User: How does an antibody grip a surface where acidic and basic side chains sit right beside exposed aromatic rings? The target is a TIR domain-containing protein from Acinetobacter, and the binder is an Fv.

Target: MKIFISYTLRDKTLTSQDFNKIIEQLKGHNIFIHFFNSDIDSHKKIREKILESDILLLVKTELTFQSKWVLDELTIANKAKIPIFFTTIEDIRNH

Starting Fv: VH: QVQLVQSGAEVKKPGASVKVSCKAFGYTFIYYGIHWVRQAPGQGLEWVGWIDPRTGKTNYAQKFQGRVTMTRDTSISTAYMELSRLRSDDTAVYYCAREGPPELELAIWGQGTMVTVSS VL: DIQMTQSPSSVSASVGDRVTIACRASESIRFYLNWYQQRPGKAPQLLIYAADDLESGVPSRFSGSGSGTDFTLTINSLQPEDFATYYCQQDYDTPYTFGGGTKLEIK

The predicted pose of the binder on its target:
Amino acid sequence: MKIFISYTLRDKTLTSQDFNKIIEQLKGHNIFIHFFNSDIDSHKKIREKILESDILLLVKTELTFQSKWVLDELTIANKAKIPIFFTTIEDIRNH
Amino acid sequence: QVQLVQSGAEVKKPGASVKVSCKAFGYTFIYYGIHWVRQAPGQGLEWVGWIDPRTGKTNYAQKFQGRVTMTRDTSISTAYMELSRLRSDDTAVYYCAREGPPELELAIWGQGTMVTVSS
Amino acid sequence: DIQMTQSPSSVSASVGDRVTIACRASESIRFYLNWYQQRPGKAPQLLIYAADDLESGVPSRFSGSGSGTDFTLTINSLQPEDFATYYCQQDYDTPYTFGGGTKLEIK
Repeated sequence: MKIFISYTLRDKTLTSQDFNKIIEQLKGHNIFIHFFNSDIDSHKKIREKILESDILLLVKTELTFQSKWVLDELTIANKAKIPIFFTTIEDIRNH
Repeated sequence: QVQLVQSGAEVKKPGASVKVSCKAFGYTFIYYGIHWVRQAPGQGLEWVGWIDPRTGKTNYAQKFQGRVTMTRDTSISTAYMELSRLRSDDTAVYYCAREGPPELELAIWGQGTMVTVSS
Repeated sequence: DIQMTQSPSSVSASVGDRVTIACRASESIRFYLNWYQQRPGKAPQLLIYAADDLESGVPSRFSGSGSGTDFTLTINSLQPEDFATYYCQQDYDTPYTFGGGTKLEIK
């Protein structure tokens, strides 16, 4: 399954360790996280990655819905009828 | 203290090559892309290209395709830009810049390297 | 390639003035526009990203606005340190492209 991870660093809550936990918890799937993804050099390519995905998983933090990037990604997924699921930083860290 | 430190100024003749280094400090080198941007004297900014330090993947502006090579050495957290077949209009300050966070904006810049190509 | 057109090319202003600088993209770049300040002999410094978000440590007298193709940088109550060259730049698509710059000079 191709999973696009949507997140914000705006509230400075998420760390590289959190992203590593997401990868481990979703082992067996094809995970896209821009933080680690080496072939992203434009926002147009991020849009293309969403459109290729089976689902979008939003990592919710305090300022998530104040991020224009997150809101744009949710709009893209919604228009393309890509299912949107949520998780929290607490869920990531406790599992 | 995140910073990028570049190699010193170079004077070259037309037809030669130059290799500029960009050493990263204060962050995990492979997590952020490195861009190269140049500025001719009295002129604006021009994007040369980008390298992903983790994989070594590159993307160059079409103008430089075939003349520029971007590389890195992850063991010393250093990116390189080599420009070949130099001509006088390659005279410029060459900057390296790191993207983000939070995204692709060029948040951290090196001090610049003057490359002078005199005929 | 996405062309970035900046205007004016230069502005003469006094300390305390309000200045606006325009930037237009040749096609929609949504909000993926950044503003940089460059003082003479120095590297550019990021001021604003995502059209209107201030970079950490940037004074609140700087503001950005716009979306799509038309963008504005506004400097309220100019200070002596604000006399510099300003560049817009898009990161929506490669190659990244910059506006031609606006030189802000003391009157």

Model: It has to offer polar partners and nonpolar surface side by side, across both helices and loops. All structures and binding effects here come from computation, not measurement. Binder residues carry H: or L: for the heavy or light chain, target residues have no prefix, and numbering is sequential along each chain. Each step is compared with the parent sequence, the best design up to that point.

User: What does H:Y32N do?

Model: It ranks about the same, so the parent sequence stays. Neither tyrosine nor asparagine keeps steady contact with the target from this CDR-H1 position. Elsewhere, the salt bridge between L:Asp53 and Lys68 disappears at no evident cost.

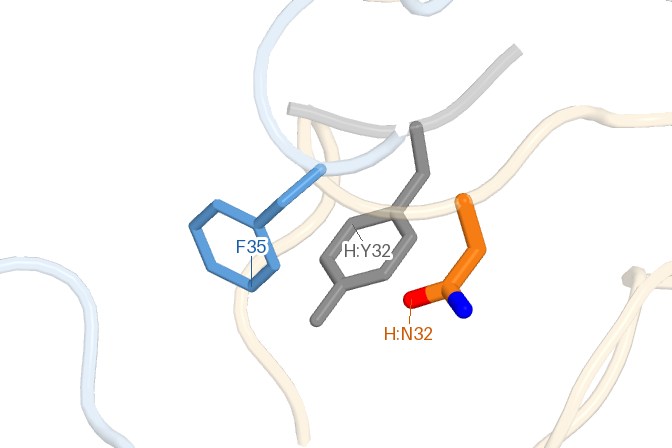
H:Y32N is shown with target Phe35, with the old side chain gray, the new one orange and the target blue. Dashes in these pictures mark polar contacts in a single prediction; a bond that most other predictions lack is treated as absent in the text.

User: And H:P102I, in CDR-H3?

Model: Predicted affinity is lower, and proline is retained. H:Pro102 rests against Trp69, whereas the variant cannot be placed reliably. Proline may help hold the loop's shape, but there are no dependable new contacts to test that idea.

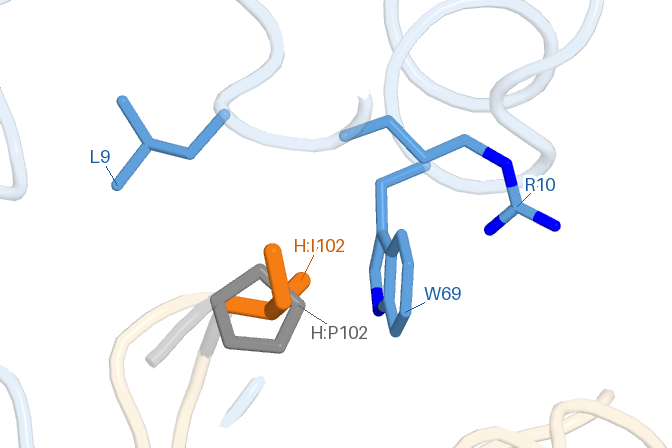
H:P102I is laid onto the parent's pose, with target Leu9, Arg10 and Trp69.

User: How does L:Y32K fare?

Model: It ranks far worse and is dropped. In CDR-L1, L:Tyr32 lies against His43 and Trp69 and hydrogen-bonds to Asp72. The lysine variant's binding geometry is uncertain, though a flexible, charged chain is plausibly a poor replacement for a ring among other rings.

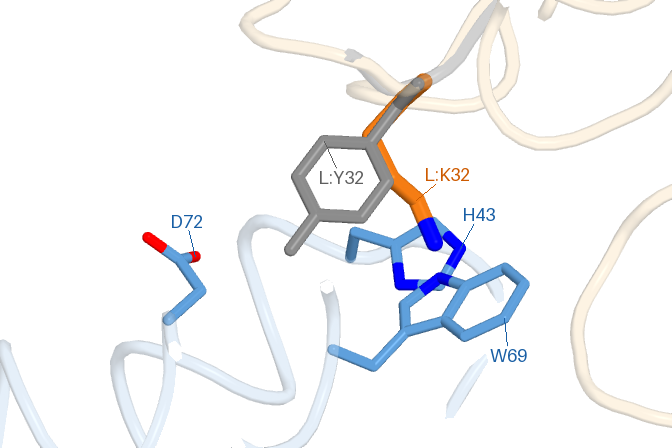
L:Y32K is superimposed on the parent's pose, with target His43, Trp69 and Asp72.

User: What about H:D52S, in CDR-H2?

Model: The substitution is predicted to stabilize the complex and joins the parent sequence. Serine keeps aspartate's contact and hydrogen bond with Ser38 and adds a bond to that residue's backbone, while L:Asp53 loses its bridge to Lys68. Removing negative charge near Asp39 and Asp41 probably helps.

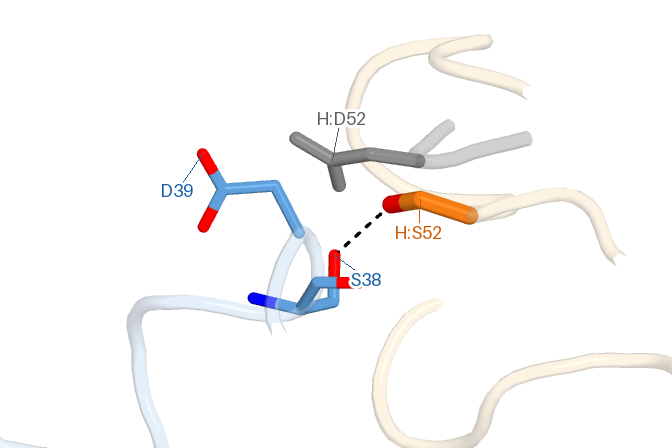
H:D52S appears with target Ser38 and Asp39.

User: In the same loop, what happens with H:W50H?

Model: Predicted affinity is higher, so histidine is carried forward. It touches Asp39 and Asp41 as tryptophan does, but also hydrogen-bonds to Asp41, suggesting that a smaller, more polar ring suits this acidic loop. The gain comes even though H:Ser52 loses its bond to the Ser38 backbone and L:Tyr96 its packing against Asp41.

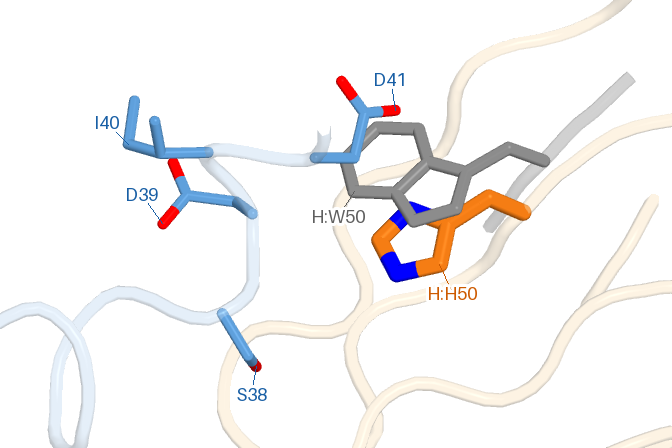
H:W50H is shown with target Ser38, Asp39, Ile40 and Asp41.

User: What is the effect of L:Y32L?

Model: The calculation disfavors it, and tyrosine stays. Leucine preserves the His43 contact but cannot hydrogen-bond to Asp72, and new bonds from H:Ser52 and H:Thr55 to Asp39 do not compensate. Together with the lysine result, this suggests that the position needs both a packing surface and a polar tip.

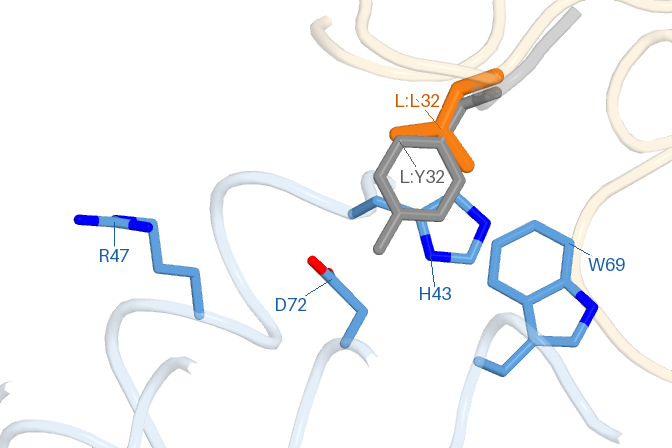
L:Y32L is drawn with target His43, Arg47, Trp69 and Asp72.

User: And nearby, L:R30Y?

Model: It is predicted to be tolerated, with no clear gain, and is not adopted. L:Arg30 forms a salt bridge with Asp72 but also lies against the like-charged Arg47. Tyrosine keeps the Arg47 contact without either charge interaction, so the lost attraction and lost repulsion may cancel. L:Tyr32 also gains a hydrogen bond to Arg47.

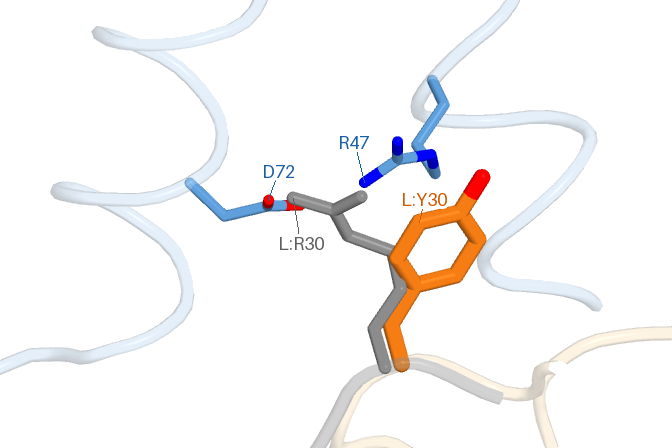
L:R30Y appears with target Arg47 and Asp72.

User: How does the combination H:T28A/H:Y32L/L:R30I compare?

Model: It ranks better and becomes the parent sequence. Neither CDR-H1 position engages the target steadily, before or after. L:Ile30 leans on Arg47, giving up the Asp72 salt bridge but ending the like-charge pairing. That relief could contribute, yet tyrosine offers it too without improving the rank, and no single substitution can be credited.

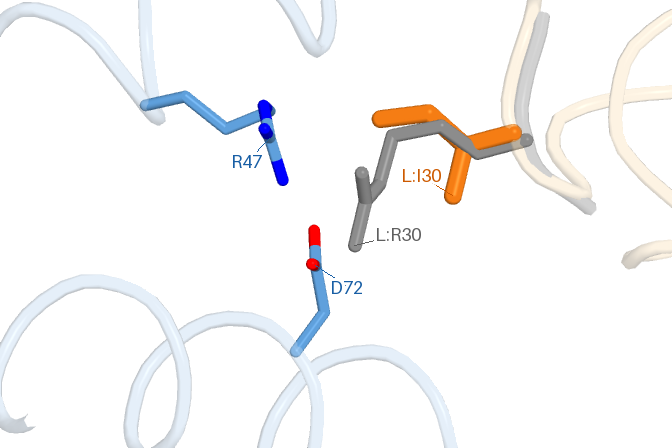
The L:R30I substitution from this step is shown with target Arg47 and Asp72.

User: What does L:A50F do in CDR-L2?

Model: It is predicted to destabilize the complex, so alanine remains. The backbone hydrogen bond to Lys68 survives, and the ring adds packing against Lys68 and Trp69, but H:Pro102 loses touch with Arg10. The extra bulk may shift neighboring loops, although the contacts do not clearly explain the decline.

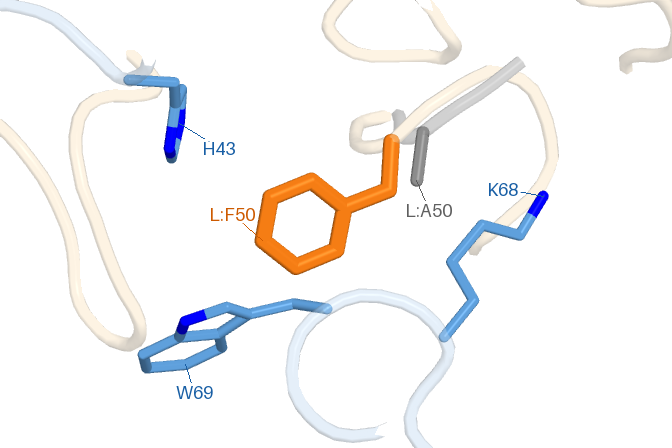
L:A50F is drawn with target His43, Lys68 and Trp69.

User: Back in CDR-H3, what about H:L104T?

Model: Predicted affinity is much lower, and leucine is kept. H:Leu104 nestles against Ser42 and His43, and threonine trades that packing for a hydrogen bond to His43. Contacts from H:Tyr31 to Ser16 and H:Pro102 to Arg10 also vanish. A short polar side chain apparently cannot replace leucine's nonpolar surface.

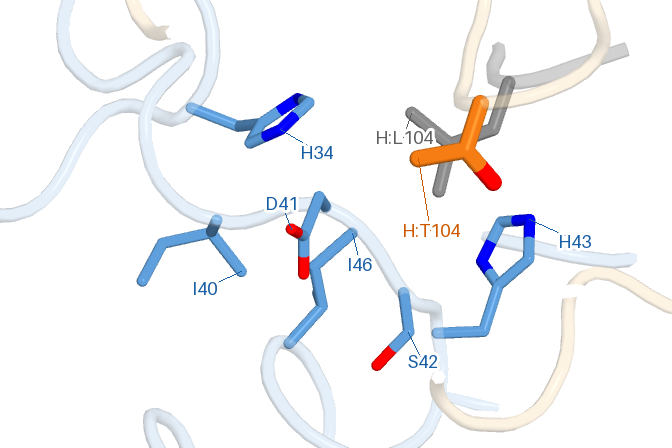
H:L104T is shown with target residues including His34, Ser42, His43 and Ile46.

User: How does L:Y92L, in CDR-L3, turn out?

Model: It ranks worse and is set aside. Leucine retains the backbone bonds to His43 and Lys44 and the packing against Lys44, even adding His43 contact. The cost may be indirect: despite heavy-chain gains at Ser38 and Asp39, H:Tyr31 parts from Ser16 and Phe35, and H:His50 loses its bond to Asp41.

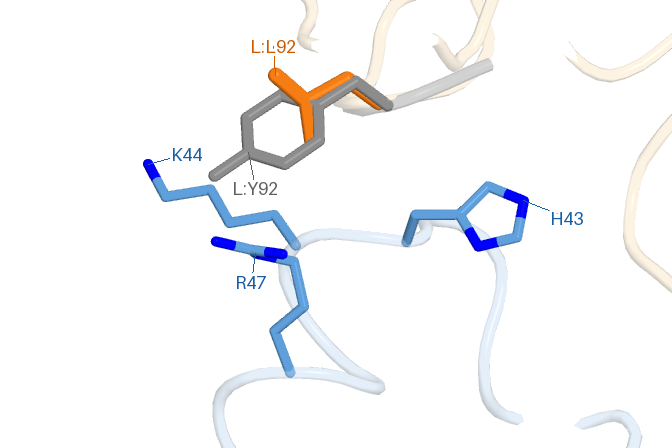
L:Y92L appears with target His43, Lys44 and Arg47.

User: What comes of H:K57D/L:F31Y/L:Y49F?

Model: This step is predicted to be severely damaging, and none of it is kept. In CDR-H2, the salt bridge from H:Lys57 to Asp39 gives way to neighboring negative charges. L:Tyr31 meets Lys68 and Asp72 just as phenylalanine does, while framework residue L:Phe49 loses tyrosine's glancing contact with Arg10. The charge reversal is the likeliest cause, but it is not tested alone.

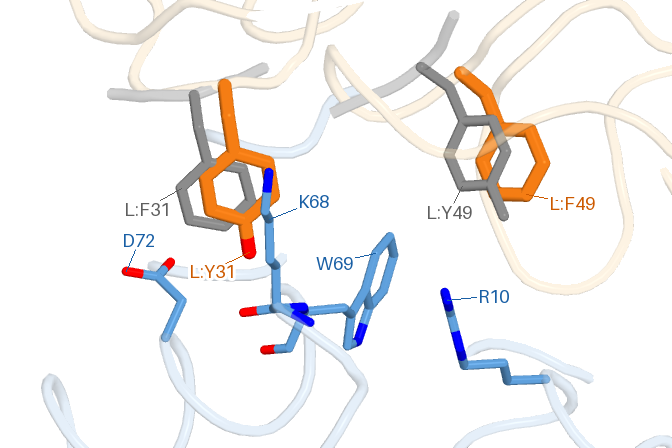
L:F31Y/L:Y49F is shown with target Arg10, Lys68, Trp69 and Asp72.

User: And L:T94S?

Model: It is disfavored by the calculation, leaving threonine in place. In CDR-L3, L:Thr94 sits against Asp41, whereas serine only grazes Asp41, Ser42 and Lys45. Threonine's methyl group probably supplies the close fit.

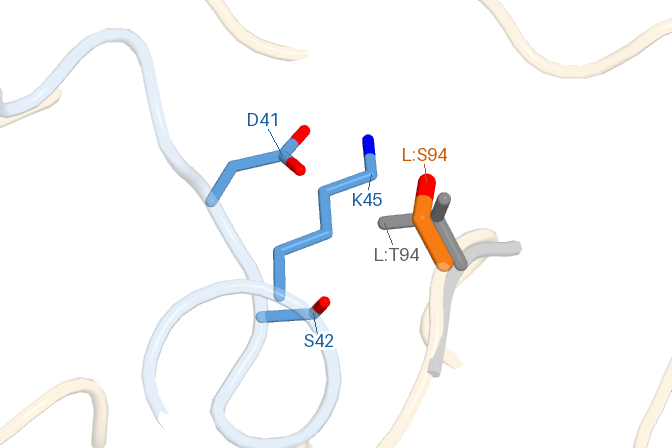
L:T94S is drawn with target Asp41, Ser42 and Lys45.

User: Where does H:Y31R/H:P53M/L:F31Y land?

Model: It ranks worse, so the parent sequence stands. H:Tyr31 spans Ser16, Phe35 and Phe36 from CDR-H1, but arginine keeps only Phe35. H:Met53, like proline, merely brushes Ser38. L:Tyr31 adds Trp69 contact and a hydrogen bond to the Lys68 backbone. Elsewhere, Asp39 gains hydrogen bonds but loses its bridge to H:Lys57. Reduced aromatic packing at H:Arg31 may matter, though the substitutions' effects cannot be separated.

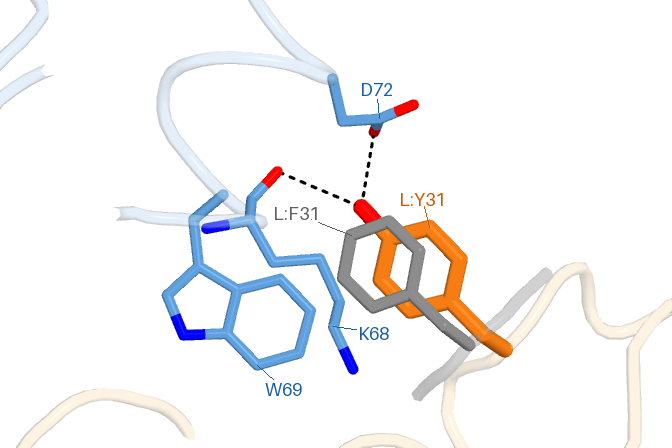
The L:F31Y substitution from this step appears with target Lys68, Trp69 and Asp72.

User: What happens with H:L104Y?

Model: Predicted affinity is lower, and the variant is not carried forward. Tyrosine keeps leucine's Ser42 and His43 contacts, reaches His34, Ile40, Asp41 and Ile46, and hydrogen-bonds to His34 and the Ile40 backbone. However, the H:Lys57 bridge to Asp39 and the H:Pro102 contact with Arg10 are lost. Fitting the larger ring may disturb the surrounding interface.

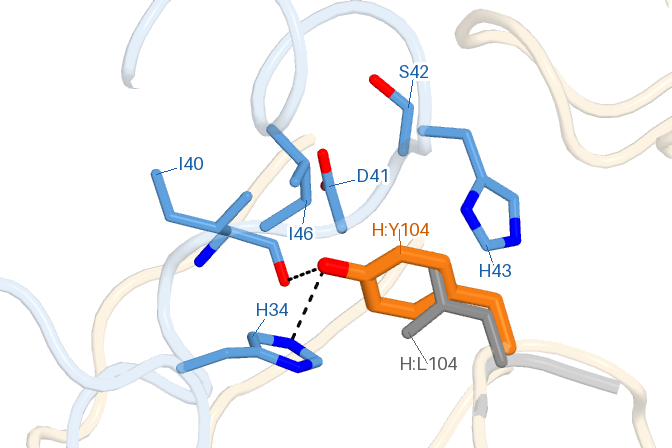
H:L104Y is shown with target His34, Ile40, Asp41, Ser42, His43 and Ile46.

User: How about L:D91Y?

Model: Predicted affinity is essentially unchanged, and aspartate stays. This CDR-L3 position exchanges a backbone hydrogen bond with His43 for packing against it. Gains elsewhere, including a bond from H:Glu103 to Trp69, may help balance the trade.

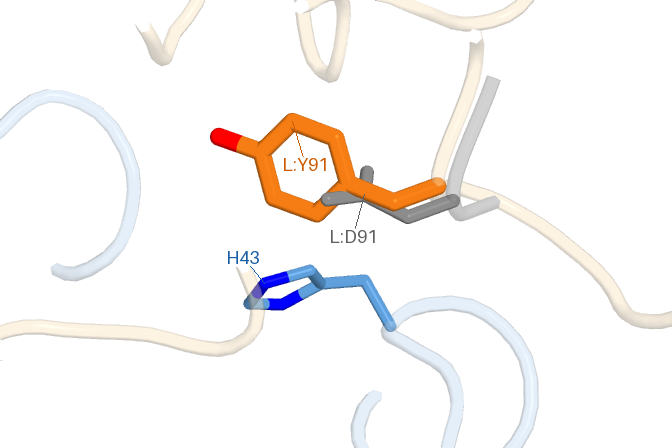
L:D91Y is drawn with target His43.

User: And H:L104D?

Model: The calculation strongly disfavors it, so leucine remains. Like threonine, aspartate hydrogen-bonds to His43 but gives up the packing against Ser42 and His43. Despite some gains elsewhere, L:Asp91 loses its backbone bond to His43 and L:Asp93 its bridge to Lys44. Since neutral threonine also ranks far worse, lost nonpolar contact seems a better explanation than charge alone.

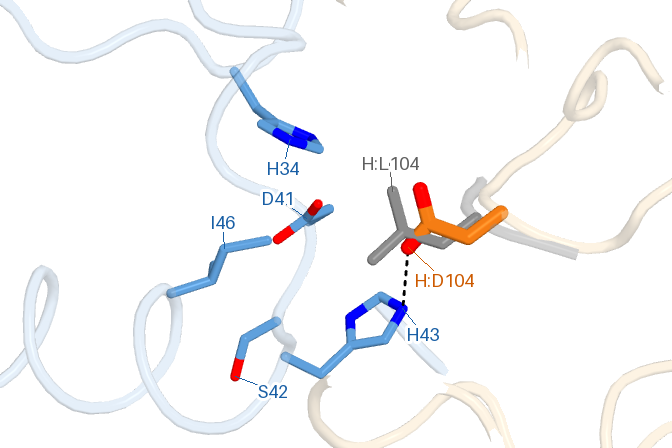
H:L104D appears with target His34, Asp41, Ser42, His43 and Ile46.

User: Which design ranks best overall?

Model: The one carrying H:T28A/H:Y32L/H:W50H/H:D52S/L:R30I. It ranks far better than the start, and its interface is predicted with confidence.

Final Fv: VH: QVQLVQSGAEVKKPGASVKVSCKAFGYAFIYLGIHWVRQAPGQGLEWVGHISPRTGKTNYAQKFQGRVTMTRDTSISTAYMELSRLRSDDTAVYYCAREGPPELELAIWGQGTMVTVSS VL: DIQMTQSPSSVSASVGDRVTIACRASESIIFYLNWYQQRPGKAPQLLIYAADDLESGVPSRFSGSGSGTDFTLTINSLQPEDFATYYCQQDYDTPYTFGGGTKLEIK

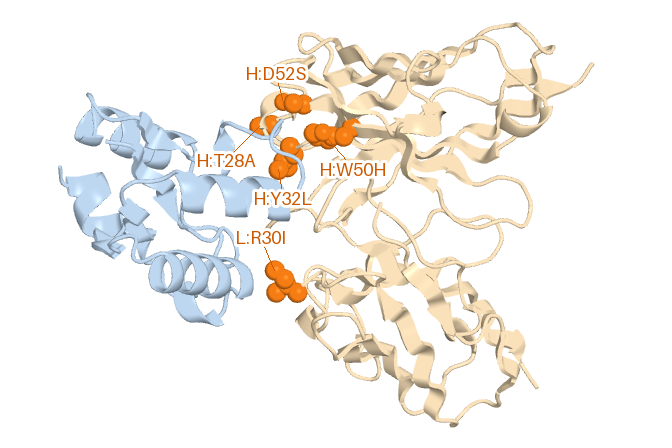
The whole final complex shows the target in pale blue and the binder in pale orange, with side chains that differ from the start as orange spheres.

User: So what does this target want from a binder?

Model: Along the acidic loop from Ser38 to Asp41, the predictions favor hydrogen-bond donors and complementary charge, supplied by H:His50, H:Ser52, H:Lys57 and H:Asn59, with L:Thr94 fitting against Asp41. Acidic side chains find their modelled partners elsewhere: L:Asp52 at Lys68, L:Asp53 at Arg10 and L:Asp93 at Lys44.

Around His43, they favor the medium-sized, nonpolar H:Leu104 and the ring of L:Tyr32, whose hydroxyl reaches Asp72. They also prefer aromatic L:Tyr92 beside Lys44, small L:Ala50 and rigid H:Pro102. Support for aromatic H:Tyr31 against Phe35 and Phe36, and for uncharged L:Ile30 beside Arg47, is less direct because it comes from combined substitutions.

The predictions argue against negative charge facing the acidic loop, short polar replacements for H:Leu104, and large rings in place of H:Leu104 or L:Ala50. Extra contacts at one position are a poor guide when established ones elsewhere are lost.